Target, a small CPxCG-related zinc finger protein: MDESEYEHLTTSLTPHESTGGVTTYRNTVSISCPACGDPFDDLVICEDDYNSLELTMLLDLCITTHDDEVLLFTHKH

Starting antibody Fv: VH: EVQLVESGGGVVQPGRSLRLSCAASGFTIGDADMHWVRQAPGKGPEWVAVIYSDDDIIHSADSVKGRFTISRDNSFNTLYLQMNSLGPEDTAVYYCAREILDEVGGRYYRLLLFWGQGTLVTVSS VL: QSVLTQPPSVSGAPGQRVTISCTGSSSNKVGRHPIHWYQQLPGRAPKLLIFDKNYRLSGVPDRFSGSKSGTSASLAITGLQTEDEAYYYCQSFDQSKLSNVFGGGTKVTVL

The predicted pose of the binder on its target:
Amino acid sequence: MDESEYEHLTTSLTPHESTGGVTTYRNTVSISCPACGDPFDDLVICEDDYNSLELTMLLDLCITTHDDEVLLFTHKH
Amino acid sequence: EVQLVESGGGVVQPGRSLRLSCAASGFTIGDADMHWVRQAPGKGPEWVAVIYSDDDIIHSADSVKGRFTISRDNSFNTLYLQMNSLGPEDTAVYYCAREILDEVGGRYYRLLLFWGQGTLVTVSS
Amino acid sequence: QSVLTQPPSVSGAPGQRVTISCTGSSSNKVGRHPIHWYQQLPGRAPKLLIFDKNYRLSGVPDRFSGSKSGTSASLAITGLQTEDEAYYYCQSFDQSKLSNVFGGGTKVTVL
Repeated sequence: MDESEYEHLTTSLTPHESTGGVTTYRNTVSISCPACGDPFDDLVICEDDYNSLELTMLLDLCITTHDDEVLLFTHKH
Repeated sequence: EVQLVESGGGVVQPGRSLRLSCAASGFTIGDADMHWVRQAPGKGPEWVAVIYSDDDIIHSADSVKGRFTISRDNSFNTLYLQMNSLGPEDTAVYYCAREILDEVGGRYYRLLLFWGQGTLVTVSS
Repeated sequence: QSVLTQPPSVSGAPGQRVTISCTGSSSNKVGRHPIHWYQQLPGRAPKLLIFDKNYRLSGVPDRFSGSKSGTSASLAITGLQTEDEAYYYCQSFDQSKLSNVFGGGTKVTVL
């Protein structure tokens, strides 16, 4: 993901949670997922070499990277 | 016309509590992302807290976390800041501010565009 | 301590150009988000002037301009006028804390 796309996402989406090197933004503006084209629910940014996510529901994930960060786009069933 | 009017400031002793109000007009406060920002005498602004319209998501600065609570009452179109365990470091002018989401060139920006006049809180023995 | 660094003051004579720098830390990712500029007149709330690189708000004179490179930004005032004497703040977003952050401010003095 290039810098322009990253800035677009992180300035457009609603900040939700940041803990343990994992930051979550909520898609309150109905941006389409850059990977699959479907609307996504949350953007999850993982900044560490190793990241641990606890999922409380079943999600489909689209994945990309930017500047050594892993970016997840979540899709609720 | 968007207007924000803060009230409830005053002189309080250390350890006491105070609640600030921000009366909004010209928009529905429940549909807005609202912030508190404070400014100590002779210093730059310090962001305090936000309440987002989506699911009432709340964030606050580390300096006030656990002591200050942002909230709103949509029936009175009013934003609140409950301040507990006040200390001298909390002495400041407190502003409420409305964030807008502005679209320019296919990109969105979150801007603190509308500010109230501020209310002074002095914590002194 | 502020994570956005500004010089404490700058000065210029009427008609001159002054610039104000604002530098974030790349290690904390502060300033990777857009940097915005505010003017604060004495006894008043901060007023947004310019957002991101150089988007001026309605009513802001074009002698105010901004630029950004990486985690650093600059506000320039050309044709300096006495009414420009004020405090100027940069502001960005700290993603690690989901917090807005302001610079410590720069006083512009018109000589």

The site ran from the target's N-terminal helical stretch onto the strands around Pro15 and Tyr25. VH CDR-H3 met the helical part, CDR-H2 reached His16 and Arg26, and VL lay across both regions. Numbering is sequential along each chain, and residues without a VH or VL label are the target's. All structures and binding effects were computed, not measured.

The affinity of the VH Tyr52→Lys + VH Arg110→Pro design was estimated to be lower than that of its parent, the starting Fv. No reliable pose emerged. VH Tyr52 had rested against Thr14 and Pro15, while VH Arg110 had hydrogen-bonded to Thr14 and the Leu13 backbone, which proline cannot do.

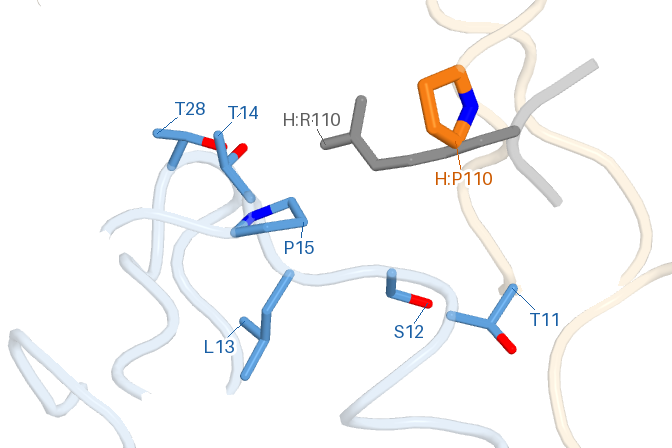
VH Arg110→Pro near Leu13 and Thr14, with the old side chain gray, the new one orange and target residues blue. Dashes in these pictures mark polar contacts in a single prediction; the discussion ignores those that don't recur across predictions.

The VH Tyr108→Asn + VL Phe93→Tyr design was predicted to bind about as well as the parent, which stayed. VH Asn108 added hydrogen bonds to His8 and Ser12, and VL Tyr93 traded contact with Pro15 for a bond to Tyr25. Losses elsewhere, including the VL Lys29 salt bridge to Glu47, may have offset these gains.

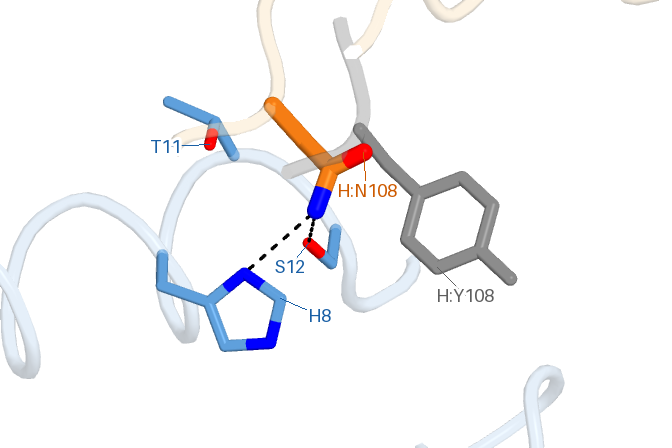
VH Tyr108→Asn with His8, Thr11 and Ser12.

VH Tyr52→Phe + VH Arg110→Leu seemed to hurt predicted binding badly, and the complex could not be placed with confidence. Leucine, like proline, offers no side-chain donor to the Leu13 backbone. That was a plausible cause, though VH Tyr52 had also lost its hydroxyl.

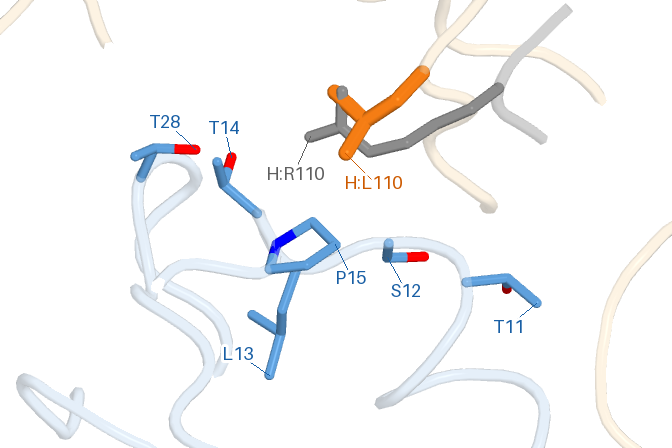
VH Arg110→Leu with Leu13, Thr14 and Pro15.

With VH Ile57→Val + VH Val104→Ile + VL His33→Arg + VL Gln95→Arg, the Fv was expected to bind less tightly. VL Arg33 gained hydrogen bonds to Thr10, and VL Arg95 exchanged a bond to Tyr25 for a Glu69 salt bridge and a bond to Ser18. VH position 57 still touched His16, and 104 stayed off the target. The contacts did not explain the decline.

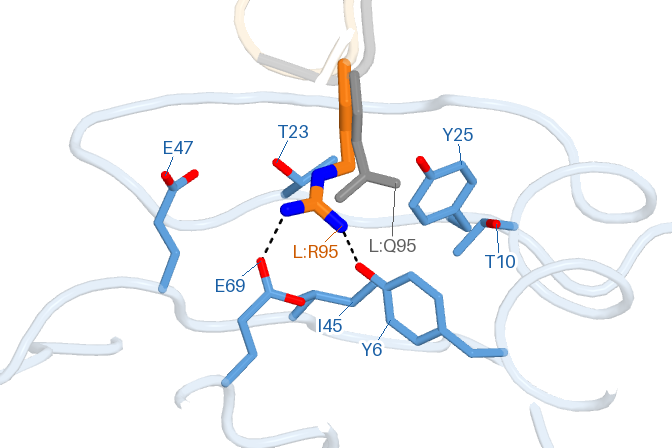
VL Gln95→Arg with Tyr6, Tyr25 and Glu69.

Modelled binding improved under VH Ile57→Thr, which became the parent. Threonine kept isoleucine's contact with His16 and added a hydrogen bond to it. A small branched side chain with a hydroxyl apparently suited the polar imidazole.

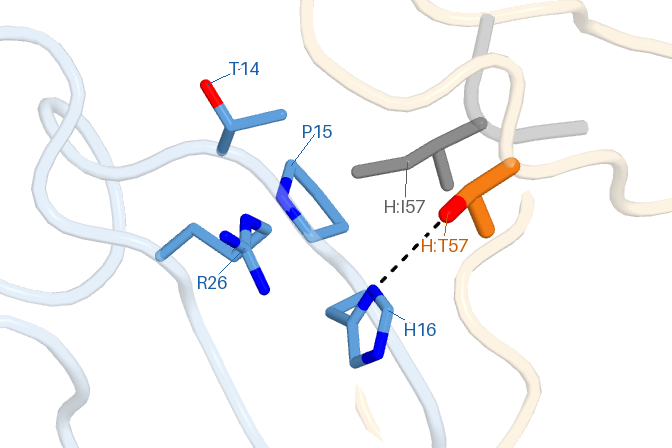
VH Ile57→Thr beside His16 and Arg26.

The predicted effect of VH Arg107→Gln + VL His33→Arg was stronger binding, and both were carried forward. VH Gln107 gave up a Glu7 salt bridge and a bond to Ser4 for hydrogen bonds to Glu7 and Thr11. Where VL His33 had only grazed the target, the longer arginine bonded to Thr10, its backbone and Tyr25. Either replacement could have been responsible.

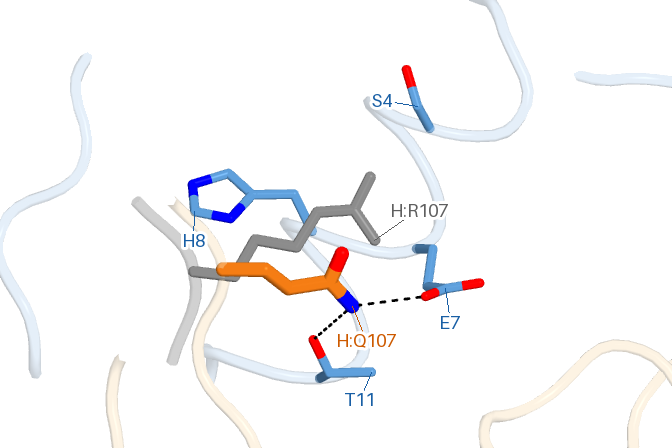
VH Arg107→Gln with Ser4, Glu7 and Thr11.

Affinity with VH Gln107→Val + VL Lys29→Arg was estimated to be higher again, making this the parent. VH Val107 replaced glutamine's hydrogen bonds with packing against His8 and Thr11. VL Arg29 lost the Glu47 salt bridge, kept Glu69 and leaned on Tyr6. VH Tyr108 now reached Ile31 and VH Tyr109 met Thr11, so closer packing may have outweighed the lost polar contacts.

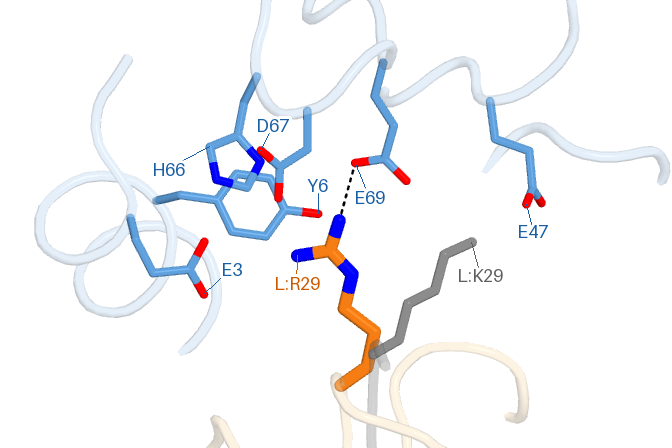
VL Lys29→Arg with Tyr6, Glu47 and Glu69.

The VH Tyr108→Asp design was predicted to bind worse. Aspartate retained the backbone hydrogen bond to Ser12 but lost the ring's contacts with Val29 and Ile31. Hydrogen bonds gained elsewhere did not compensate, suggesting that covering this hydrophobic patch now mattered.

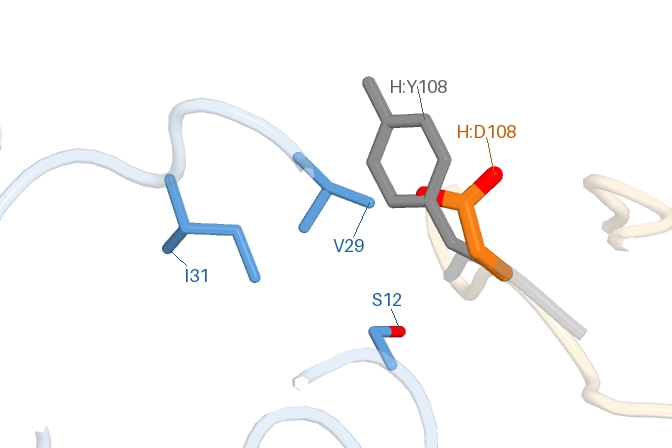
VH Tyr108→Asp with Ser12, Val29 and Ile31.

VH Asp55→Tyr + VH Tyr109→Met + VL Arg29→Lys + VL Phe93→Ile appeared to damage computed binding severely. Every replacement gave something up: the Arg26 salt bridge at VH 55, most of the Thr11 contact at VH 109, Tyr6 at VL 29 and Pro15 at VL 93. Their shares could not be separated.

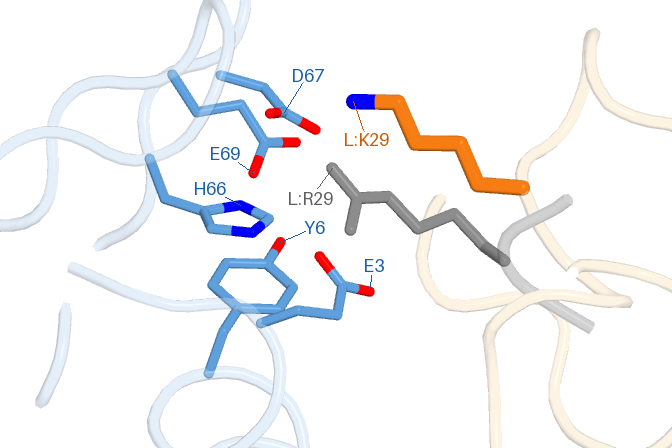
VL Arg29→Lys with Tyr6 and Glu69.

With VH Thr57→Ile + VH Arg110→Lys, the Fv was expected to bind about as tightly, and the parent stood. Both residues at VH 57 simply lay against His16, threonine's hydrogen bond having already lapsed. VH Lys110 left Thr14 and bonded to the backbone of Thr11, Ser12 and Leu13. Carbonyls at a helix end are natural partners for an ammonium group.

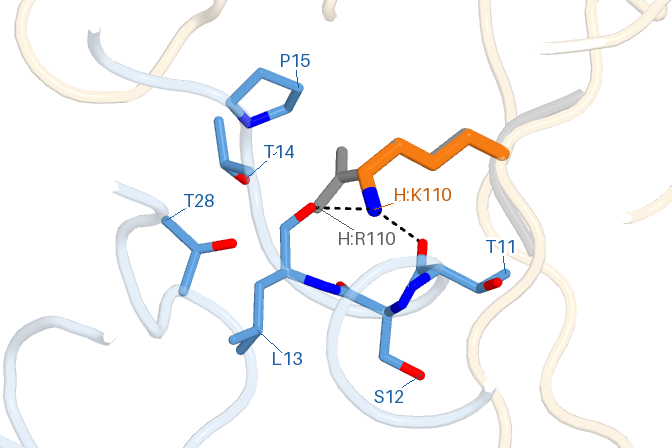
VH Arg110→Lys with Thr11, Ser12, Leu13 and Thr14.

Predicted binding was sharply impaired under VH Val107→Asn + VL Leu98→Phe. VH Asn107 lost valine's hold on His8 and Thr11, and VH Tyr109 also left Thr11. VL Phe98 spread beyond leucine's footprint to His16, Thr23 and Tyr25, while VL Arg33 lost its Tyr25 bond. Loosening at the helix or crowding on the strands could each have contributed.

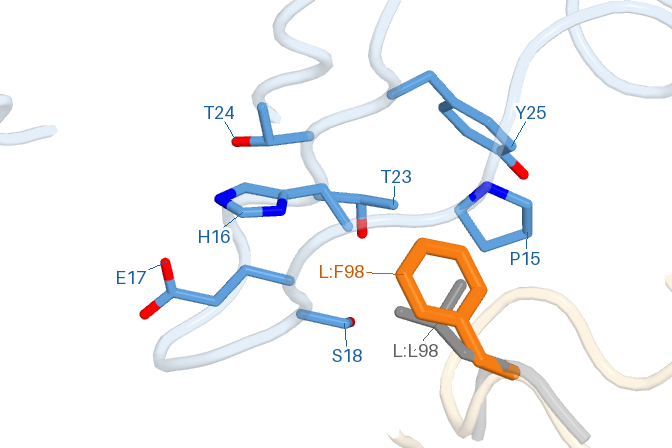
VL Leu98→Phe with Pro15, His16, Thr23 and Tyr25.

The computed effect of VH Asp55→Asn + VH His59→Asn + VH Arg110→Lys + VL Arg32→Ile was stronger binding, and this became the parent. VH Lys110 again engaged the Thr11 to Leu13 backbone. VH Asn55 held Arg26 by a hydrogen bond instead of a salt bridge, VH Asn59 released the His16 backbone, and VL Ile32 gave up salt bridges to Glu3 and Asp67. These largely subtractive changes left the gain unexplained.

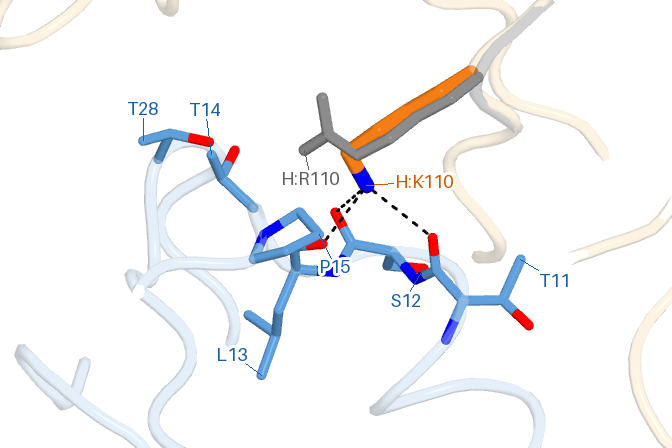
VH Arg110→Lys beside Thr11, Ser12 and Leu13.

The VH Val107→Pro + VH Tyr108→Trp design's affinity was estimated to be far below the parent's, with no dependable pose. The old pair had covered His8, Thr11, Ser12, Val29 and Ile31. Proline may have distorted the loop, or tryptophan may have been too bulky.

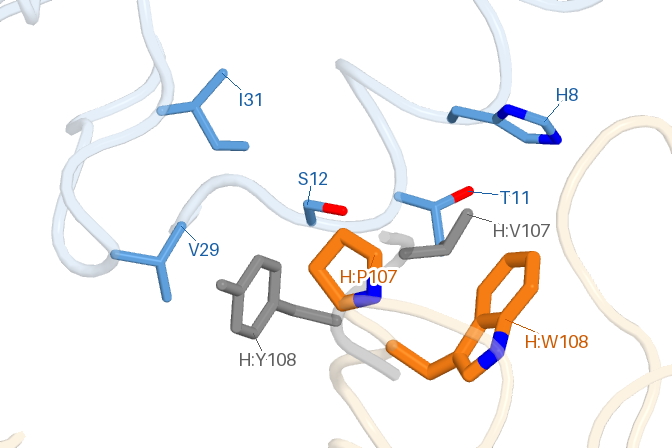
VH Val107→Pro + VH Tyr108→Trp laid onto the parent's pose, with His8, Thr11, Val29 and Ile31.

The VH Asp54→Phe + VH Tyr108→Lys design was modelled as binding worse. VH Phe54 gained contact with Thr14 and His16 but lost aspartate's salt bridge to Arg26, and the neighboring VH Asn55 lost its bond to Arg26 too. VH Lys108 still reached Val29, but not Ile31.

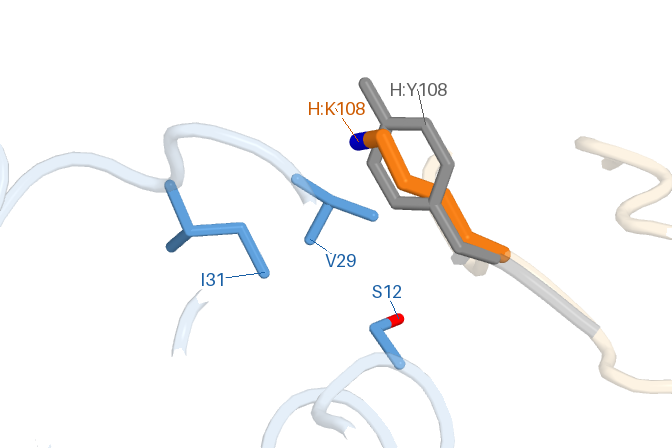
VH Tyr108→Lys with Ser12, Val29 and Ile31.

VH Thr57→Asp + VH Tyr108→Leu seemed to weaken predicted binding. VH Asp57 turned glancing contacts into a His16 hydrogen bond and an Arg26 salt bridge. VH Leu108, however, missed Ile31, as aspartate and lysine had, hinting that reach mattered as well as hydrophobicity.

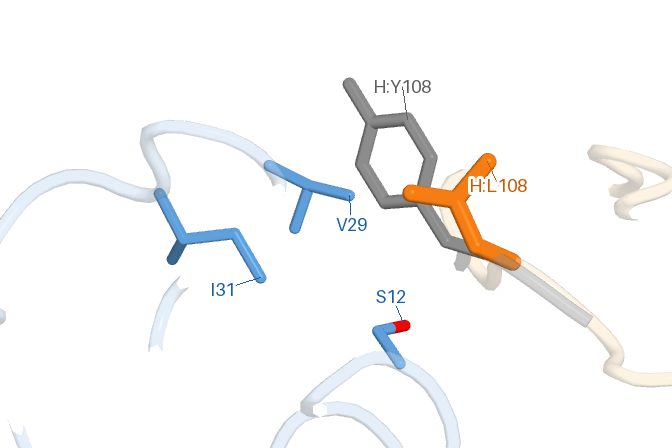
VH Tyr108→Leu with Ser12, Val29 and Ile31.

The best design carried VH Asn55, Thr57, Asn59, Val107 and Lys110 with VL Arg29, Ile32 and Arg33. It had a confidently modelled interface and was predicted to bind far better than the starting Fv.

Its sequence: VH: EVQLVESGGGVVQPGRSLRLSCAASGFTIGDADMHWVRQAPGKGPEWVAVIYSDNDTINSADSVKGRFTISRDNSFNTLYLQMNSLGPEDTAVYYCAREILDEVGGVYYKLLLFWGQGTLVTVSS VL: QSVLTQPPSVSGAPGQRVTISCTGSSSNRVGIRPIHWYQQLPGRAPKLLIFDKNYRLSGVPDRFSGSKSGTSASLAITGLQTEDEAYYYCQSFDQSKLSNVFGGGTKVTVL

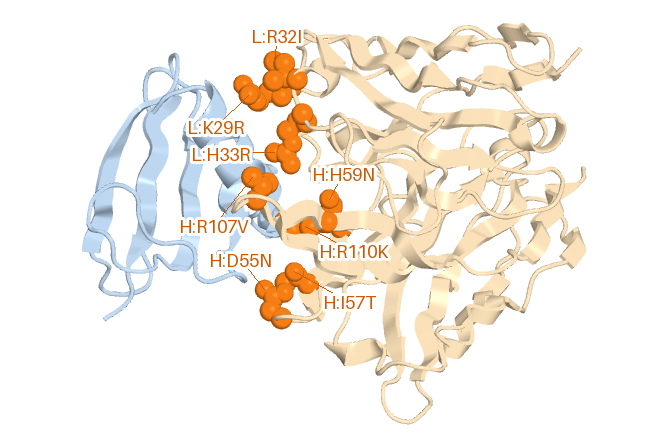
The final complex, with the target pale blue, the Fv pale orange and side chains that differ from the start as orange spheres.

The predictions favored a CDR-H3 fitted closely to the helical stretch: compact valine at VH 107 against His8 and Thr11, tyrosine at VH 108 reaching Val29 and Ile31, tyrosine at VH 109 on Thr11, and lysine or arginine at VH 110 donating to the backbone around Leu13. The best designs also had arginines at VL 29, by Tyr6 and nearby glutamates, and VL 33, on Thr10. They kept VH Tyr52, VL Phe93 and VL Leu98 around Pro15, VL Gln95 on Tyr6, and polar residues at VH 54 and 55 facing Arg26.

The predictions disfavored giving up the Ile31 contact once it had formed; asparagine at VH 108 was tolerated only before then. Nonpolar residues at VH 110, proline or asparagine at VH 107, and phenylalanine at VL 98 also fared poorly, though always alongside other replacements. Extra salt bridges and hydrogen bonds were no guarantee of better predicted binding.